Target, an AMP-activated protein kinase glycogen-binding domain-containing protein from Mesangiospermae (possibly a single domain of it): MNAQDRLRSIRAKIAVLEGKMALAIIDAQKTLEEKQKRIDETRRALRLLRTACVVWPNSASEVLLSGSFDGWTTQRRMEKSSTGIFSLCLKLYPGRYEMKFIVDGVWRIDPLRPIVNNNGYENNLLIIT

Starting design, a 63-residue minibinder: MSEKERELLYLETVYARLDGTLQFVKRVFAEAGGTDPETQAIIDYFEGLMAEAARLYREFEAV

Predicted complex (target, then binder):
């Protein structure tokens, strides 16, 4: 193969490479945009989360908190401070929640918080804004 | 500028464009918490194209 034929062959390979490059850039851009969109959506959702700290101010050995924020499926242990006050901080989206305390094994509401009555069952109301 | 010199310069541009895109891709994937098989395949493909560009450069230069 003479030099002129060799150069033509190399130029053909360059044209193929250019086509592959153009498609690869487009594919990479689509993938990057999709991943960036998911990152941005996650960042927006995290900024909507609020921190709500709930306290139980009366004496007890153990206090648990249950509520609508997880469908009443989990009883969460509240932390007792050095002053004897129980607290728990929740990460919640804005909305209306109901909750109730389990104080030494007994279900109780905090009368200093808003109360709702659901067919004879009292819960505390927790509004996140 | 000779035809050969113009083609070599063009190949340098192709290589630089591939490399720049690859570095941008790697940066964004690192921000997303690393790579997965799909992402790694994209990186590997770009590296393969860069190797082909470098090979064609050397072949063209040798002629």
């Amino acid at each position: 193969m003479n030099a002129q034929d060799r150069l033509r062959s190399i130029r053909a390979k360059i044209a193929v490479l250019e086509g592959k490059m153009a498609l690869a850039i487009i594919d990479a851009q689509k993938t990057l945009e999709e991943k960036q969109k998911r990152i941005d959506e996650t960042r927006r959702a995290l900024r909507l989360l609020r921190t709500a700290c709930v306290v139980w101010p009366n004496s007890a050995s153990e206090v648990l908190l249950s509520g609508s924020f997880d469908g009443w499926t989990t009883q969460r242990r509240m932390e007792k401070s050095s002053t004897g006050i129980f607290s728990l901080c929740l990460k919640l989206y804005p909305g209306r929640y109901e909750m109730k305390f389990i104080v030494d094994g007994v279900w109780r509401i905090d009368p200093l918080r808003p109360i709702v009555n659901n067919n004879g069952y009292e819960n505390n109301l927790l509004i996140i804004t | 500028m000779s035809e050969k010199e113009r083609e070599l310069l063009y190949l340098e541009t192709v290589y630089a464009r591939l490399d720049g895109t690859l570095q941008f891709v790697k940066r964004v994937f690192a921000e997303a918490g690393g790579t997965d098989p799909e992402t790694q395949a994209i990186i590997d493909y770009f590296e393969g194209l860069m190797a082909e560009a470098a090979r064609l450069y050397r072949e063209f230069e040798a002629v």

The site was a helical stretch of the target running from A3 to R43. Target residues L7, I10, I14, L17, M21, A24, I25, A28 and L32 formed a long nonpolar stripe, bordered by the charged R6, R11, K13, E18, K20 and K35. The binder laid two helices along this stripe. Every structure and effect described here came from computation, and none was confirmed by experiment. Each mutant was made from, and compared with, the best design up to that point, called the reference. Swaps always refer to binder positions.

## Mutant 1: E7L/F24Q

In the starting design, binder E7 on helix 1 only grazed target R11 and I14, while F24, further along that helix, rested on target L32. The double mutant outperformed the start in silico by a wide margin and became the reference.

The new binder L7 packed against target R11 and I14, whereas Q24 kept only marginal contact with target L32. Leucine plausibly suited I14 and the aliphatic stem of R11 better than glutamate had, but neither swap was made alone, so the credit could not be divided.

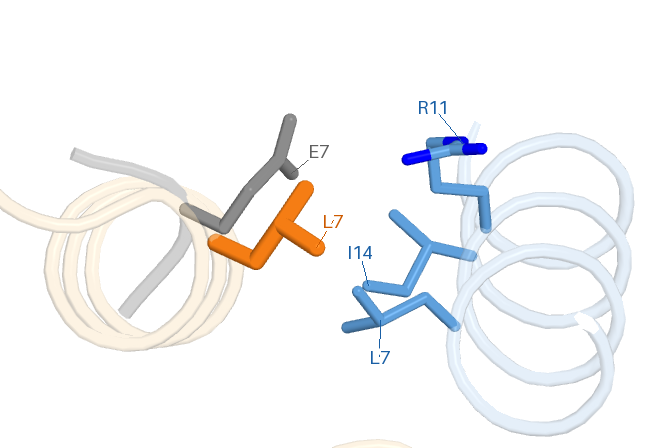
E7L, with the old side chain in gray, the new one in orange, and target L7, R11 and I14 in blue. Only one of the repeated predictions is pictured each time, with dashes for its possible hydrogen bonds; the text follows the consensus of the predictions, so the two can differ.

## Mutant 2: R17V

Binder R17, midway along helix 1, lay against target M21. With valine in its place, predicted affinity was essentially unchanged, and the reference was kept.

V17 still touched target M21, and binder E38 and I42 picked up contacts with target T31 and A28, respectively. The position appeared to need neither the length nor the charge of arginine.

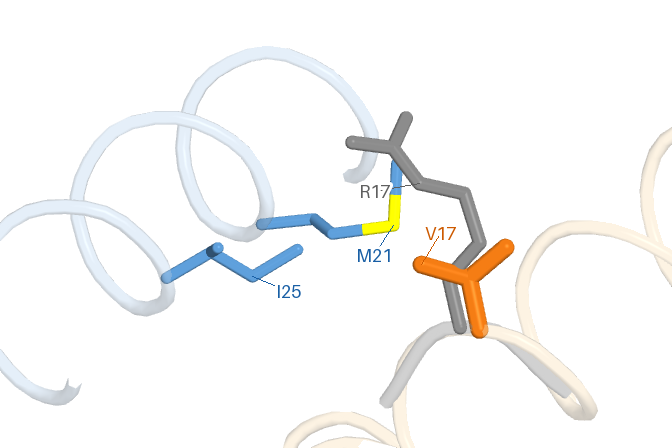
R17V beside target M21 and I25.

## Mutant 3: V28L/Y45E

These swaps replaced V28 on helix 1, which contacted target L32, and Y45 on helix 2, which covered target A24. The mutant came out far behind in the prediction and was dropped.

Binder L28 still met target L32, but E45 gave up the A24 contact and sat near the like-charged target D27. Among other shifts, binder T21 lost target I25 and binder L49 lost target L17, although E52 gained a salt bridge to target K20. Trading an aromatic cover for charge repulsion was a likely cost, though the larger residue at 28 may also have contributed.

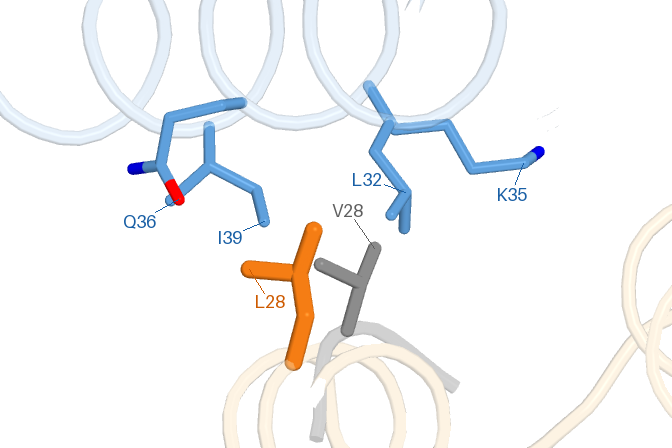
V28L among target L32, K35, Q36 and I39.

## Mutant 4: L11F

Binder L11 on helix 1 packed against target I14. Predicted binding was much weaker with phenylalanine, so leucine stayed.

F11 reached both I14 and L17 of the target, but its helix 1 neighbors L7, V14 and R17 lost their respective contacts with target I14, L17 and M21. The ring may have been too bulky to let the rest of the helix settle on the stripe.

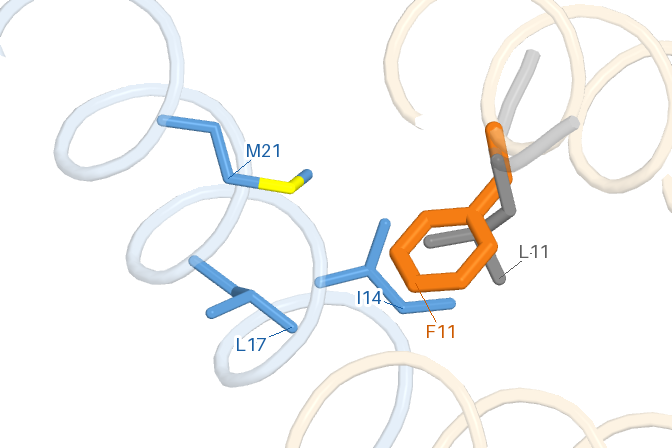
L11F with target I14, L17 and M21, the old binder laid onto the new pose.

## Mutant 5: E38F/V63I

Binder E38 on helix 2 lay against target K35 and formed a salt bridge with it, and the terminal V63 touched target R6. Predicted affinity decreased sharply when both were swapped, and neither change was kept.

F38 merely brushed target T31, while I63 contacted target R6 as valine had. Losing the charge pair without finding a seat for the ring was the more evident explanation, but the two swaps were not separated.

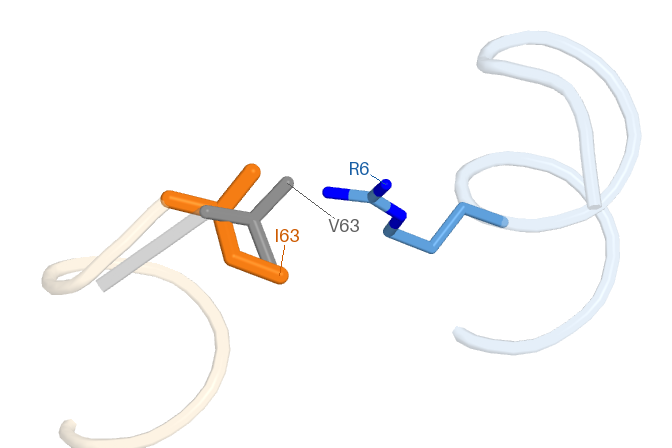
V63I next to target R6.

## Mutant 6: L56I/F60Y

Near the end of helix 2, binder L56 contacted target K13, and F60 lay on target L7 and I10. This pair of swaps came out about level in the prediction, leaving the reference in place.

I56 touched target K13, I14 and L17, and Y60 kept the partners of phenylalanine. Other contacts came and went, with binder L7 leaving target R11 and E59 reaching target I10. These conservative swaps seemed to redistribute packing without improving it.

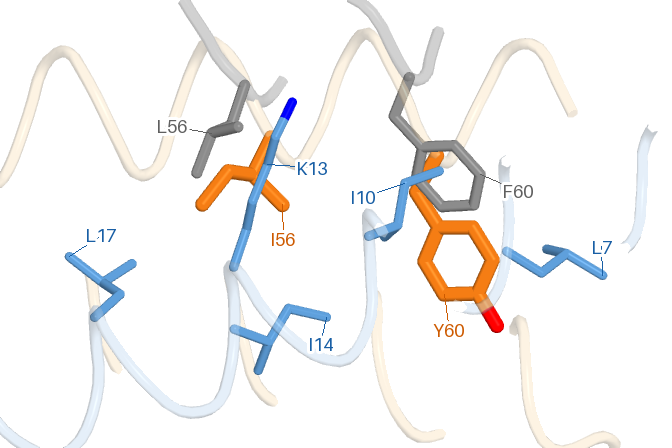
L56I and F60Y with target L7, I10, K13, I14 and L17.

## Mutant 7: L11S/R17V

Both swaps fell on helix 1, where L11 met target I14 and R17 met target M21. The mutant underperformed the reference in silico and was set aside.

S11 scarcely reached target I14, while V17 maintained contact with target M21. Binder L7 also lost target I14, and V14 lost target M21. Because R17V alone had been neutral, the serine was the probable cause, being too small and polar to stand in for leucine.

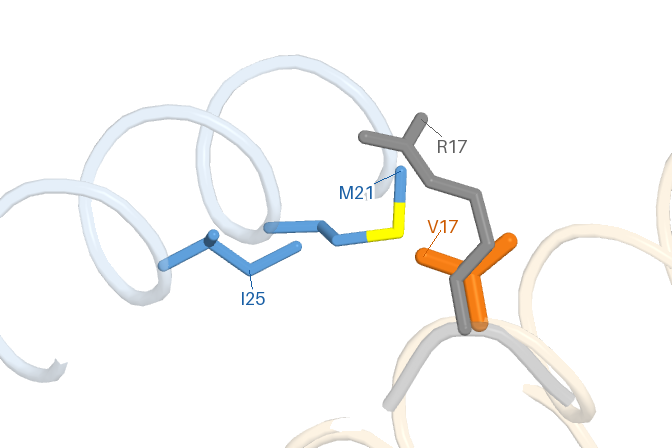
R17V shown against target M21 and I25.

## Mutant 8: V63Y

The last binder residue, V63, sat beyond helix 2 and against target R6. Tyrosine there left predicted binding about as strong as before and was not adopted.

Y63 touched target I10 as well as R6, and the distant binder E31 gained contact with target R43. Extra packing from a chain end, which is often mobile, may have been worth little.

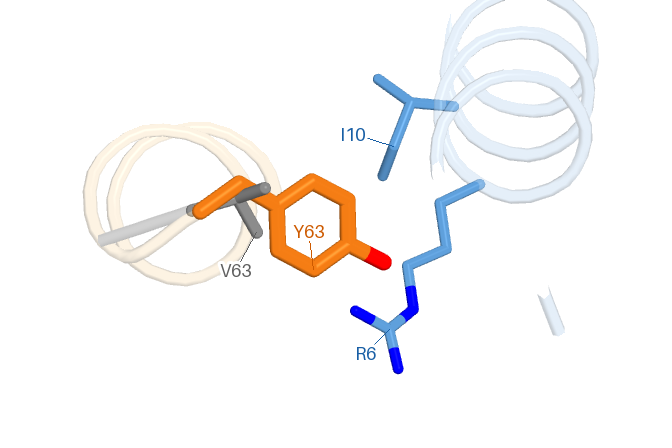
V63Y near target R6 and I10.

## Mutant 9: F60A

This swap removed the ring of binder F60, which lay on target L7 and I10. Predicted affinity increased, and the mutant became the reference, now carrying E7L/F24Q/F60A.

A60 retained only target I10, but binder K4 now reached target L7 and binder E59 packed against target I10. Binder R55 also came close to the like-charged target K13. The smaller side chain may have let this end of the binder settle more favorably, which would fit the lack of gain in the mutant carrying the similarly large tyrosine.

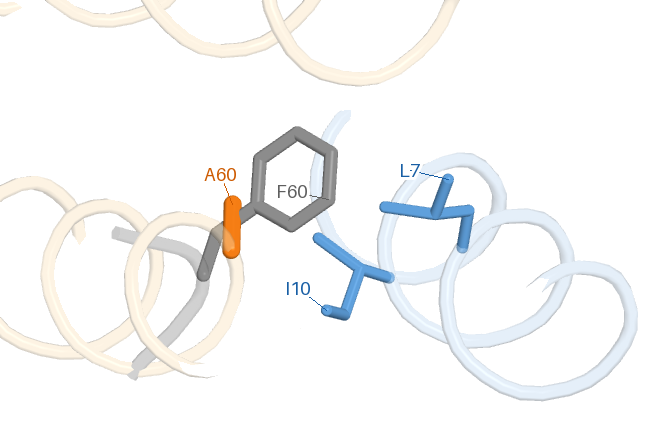
F60A facing target L7 and I10.

## Mutant 10: Y10R

Binder Y10 on helix 1 lay across target I14 and E18 and made a hydrogen bond to E18. The arginine mutant performed on a par with the reference in silico, and tyrosine was retained.

R10 still contacted target I14 and formed a salt bridge with target E18, while binder E3 lost target L7 and E59 lost its salt bridge to target K13. Either side chain apparently served, since both pair a nonpolar body with a polar tip.

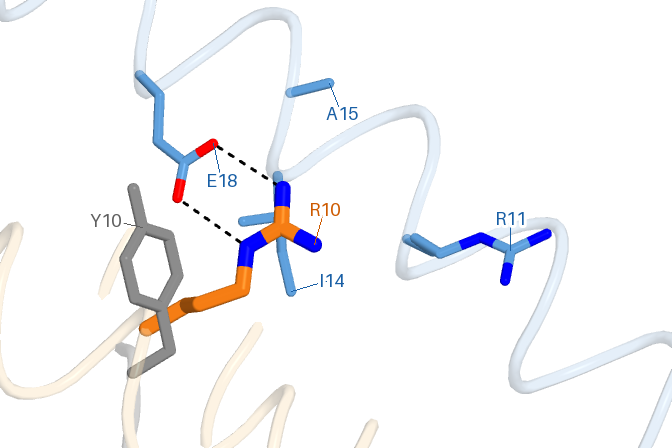
Y10R with target R11, I14, A15 and E18.

## Mutant 11: L11M

Methionine replaced binder L11, the partner of target I14. This mutant came out behind in the prediction and was not carried forward.

M11 kept the I14 contact, but binder V14 lost target L17, and the salt bridges from binder E3 to target R11 and from E59 to target K13 disappeared. Together with the phenylalanine and serine results, this suggested that the shape of leucine mattered as well as its hydrophobicity.

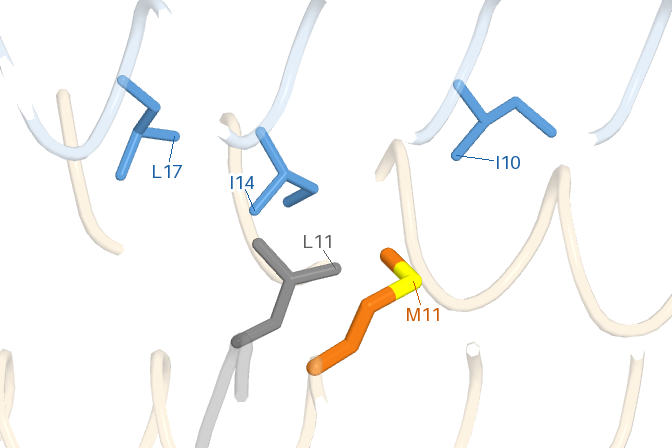
L11M alongside target I10, I14 and L17.

## Mutant 12: L18M

In the middle of helix 1, binder L18 rested on target M21. Swapping it for methionine caused a large decrease in predicted affinity, and the reference stood.

M18 still touched target M21, but binder V14 and R17 parted from target L17 and M21, respectively. The longer, more flexible side chain may have disturbed the seating of the helix, although the contacts only partly explained so large an effect.

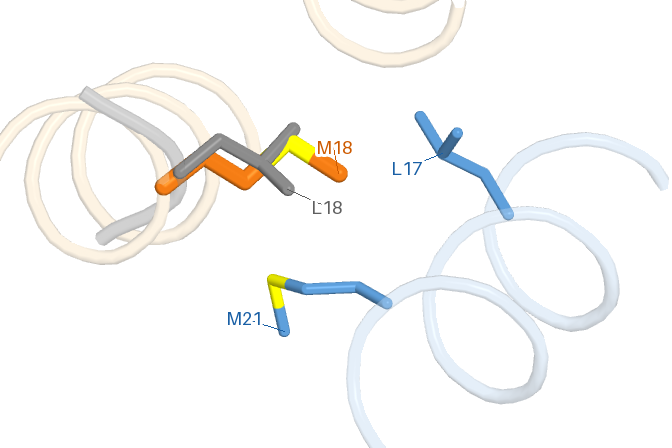
L18M beside target L17 and M21.

## Mutant 13: L11F/V14M

Binder L11 contacted target I14, and V14, a helical turn away, spanned target L17 and M21. With both enlarged, the design heavily underperformed in silico and was discarded.

F11 stayed on target I14, and M14 touched target L17, E18 and M21, but binder R17 lost target M21. Crowding was again a plausible cause. L11F alone had been very costly in an earlier reference, so the effect of V14M remained unknown.

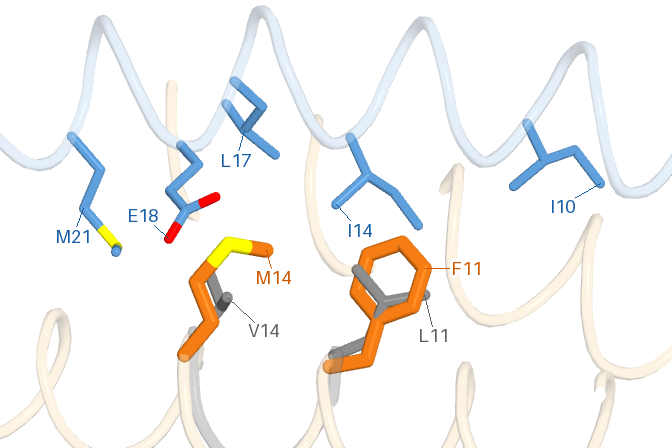
V14M and L11F among target I10, I14, L17, E18 and M21.

## Mutant 14: L18H

Histidine was placed at binder position 18, where leucine packed against target M21. Predicted binding was far weaker, and L18 was kept.

H18 remained on target M21, but, as with methionine, binder V14 lost target L17 and R17 lost target M21. The salt bridge from binder E38 to target K35 also broke. A polar ring probably suited this nonpolar patch poorly, and the losses shared with L18M pointed to shape as a common cause.

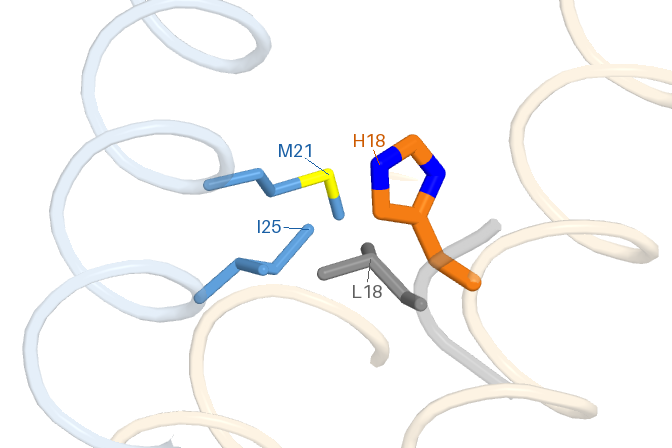
L18H next to target M21 and I25.

## Mutant 15: E38Q/A60R

At opposite ends of helix 2, binder E38 formed a salt bridge with target K35 and A60 touched target I10. The double swap made no appreciable difference to predicted affinity and was not retained.

Q38 lay against target T31 and K35 and made a hydrogen bond to the lysine, while R60 only skimmed target I10. Helix 1 gained contacts with target I10, E18 and I25. A neutral polar residue seemed able to replace glutamate, and a flexible arginine may have been easier to accommodate at 60 than a ring, though opposing effects could have canceled.

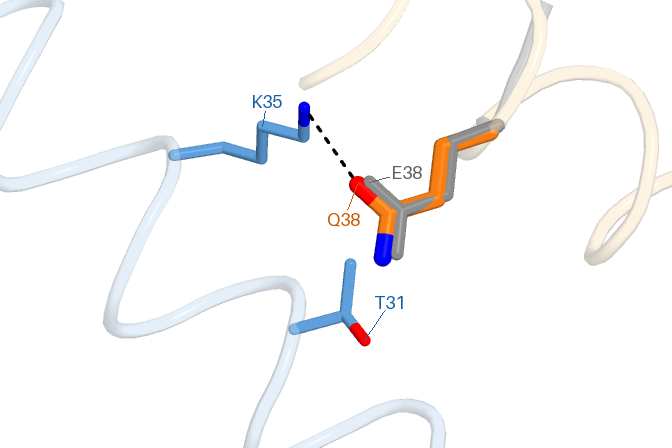
E38Q with target T31 and K35.

## Mutant 16: V25S/E38T

Binder V25 on helix 1 touched target L32, and E38 paired with target K35. The mutant finished roughly even in the prediction, so the reference did not change.

S25 still met target L32, and T38 contacted target K35 without a salt bridge. Binder Q24 and I42 gained packing on target L32 and A28, respectively, and E31 made a hydrogen bond to target Q36, while T21 lost target I25. The gains may have offset the losses, and the salt bridge at 38 again appeared dispensable.

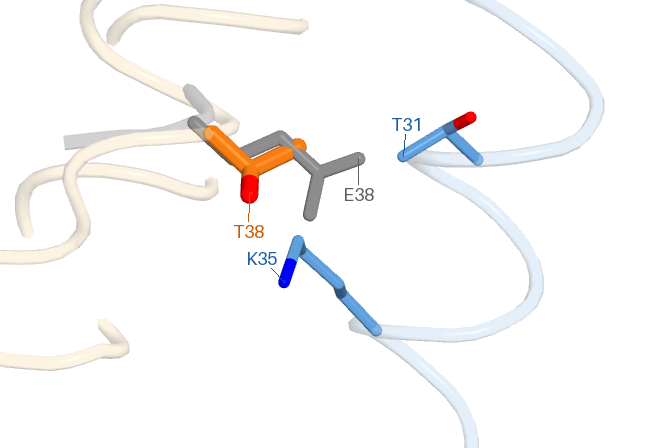
E38T near target T31 and K35.

## Mutant 17: T21D/E59D

Binder T21 on helix 1 sat on target I25, while E59 on helix 2 touched target I10 and formed a salt bridge with target K13. Predicted binding was weaker with aspartate at both positions, and the mutant was dropped.

D21 and D59 kept their nonpolar partners, but the K13 salt bridge was gone, and binder V14, V25 and F46 lost target L17, L32 and A28, respectively. A carboxylate against target I25 was plausibly unfavorable, though the shorter reach at 59 could also have mattered.

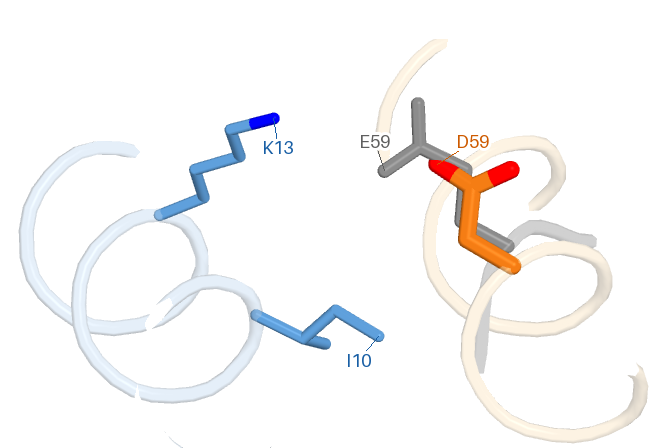
E59D beside target I10 and K13.

## Mutant 18: E59I

Isoleucine replaced binder E59, which lay on target I10 and paired with target K13. Predicted affinity stayed about the same, and the reference was kept.

I59 preserved the I10 contact without the salt bridge, and no other contacts changed. That charge pair therefore seemed to contribute little, which pointed toward T21D in the previous mutant without proving it responsible.

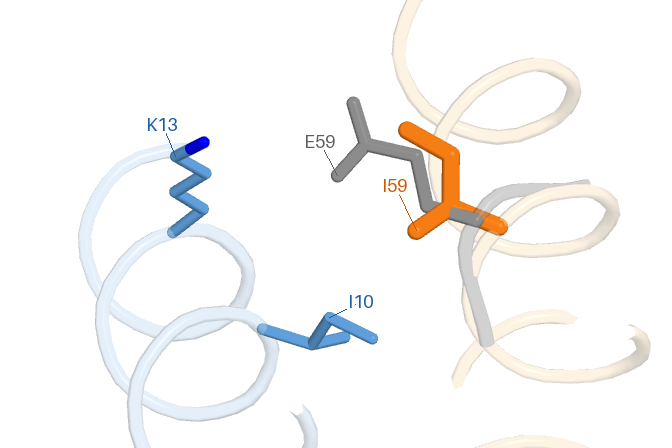
E59I with target I10 and K13.

## Overall best design

The best design was E7L/F24Q/F60A, which far outperformed the start in silico and had a confidently predicted interface.

Its sequence: MSEKERLLLYLETVYARLDGTLQQVKRVFAEAGGTDPETQAIIDYFEGLMAEAARLYREAEAV

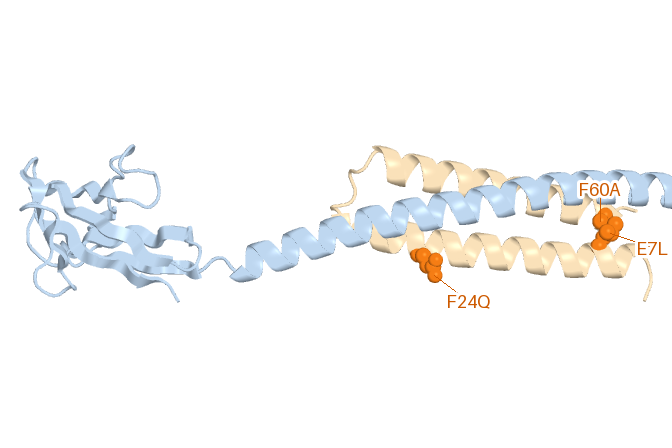
The whole final complex, with the target in pale blue, the binder in pale orange and the side chains that differ from the start as orange spheres.

## What the predictions favored

The predictions favored closely fitting aliphatic side chains on binder helix 1 along the target's nonpolar stripe: L7 and L11 on target I14, V14 across target L17 and M21, and L18 on target M21. Leucine was preferred at 11 and 18 over every alternative tried, even methionine. On helix 2, binder I42, Y45, F46, L49 and L56 covered the target from T31 back to K13, although none was tested alone. At binder position 60, alanine was favored over phenylalanine.

The margins were more permissive. Binder position 10 accepted tyrosine or arginine, each able to lie on target I14 and bond to target E18. Positions 17, 59 and 63 each tolerated a quite different side chain, and mutants with a neutral polar residue at 38 held level. Individual salt bridges appeared to count for less than the fit of the central packing.

The clearest changes to avoid were bulkier, more flexible or polar residues at binder positions 11 and 18, which cost neighboring residues their contacts. With less certainty, because they came in double mutants, the predictions also disfavored acidic residues facing target I25 or D27 and an aromatic ring in place of the polar partner of target K35.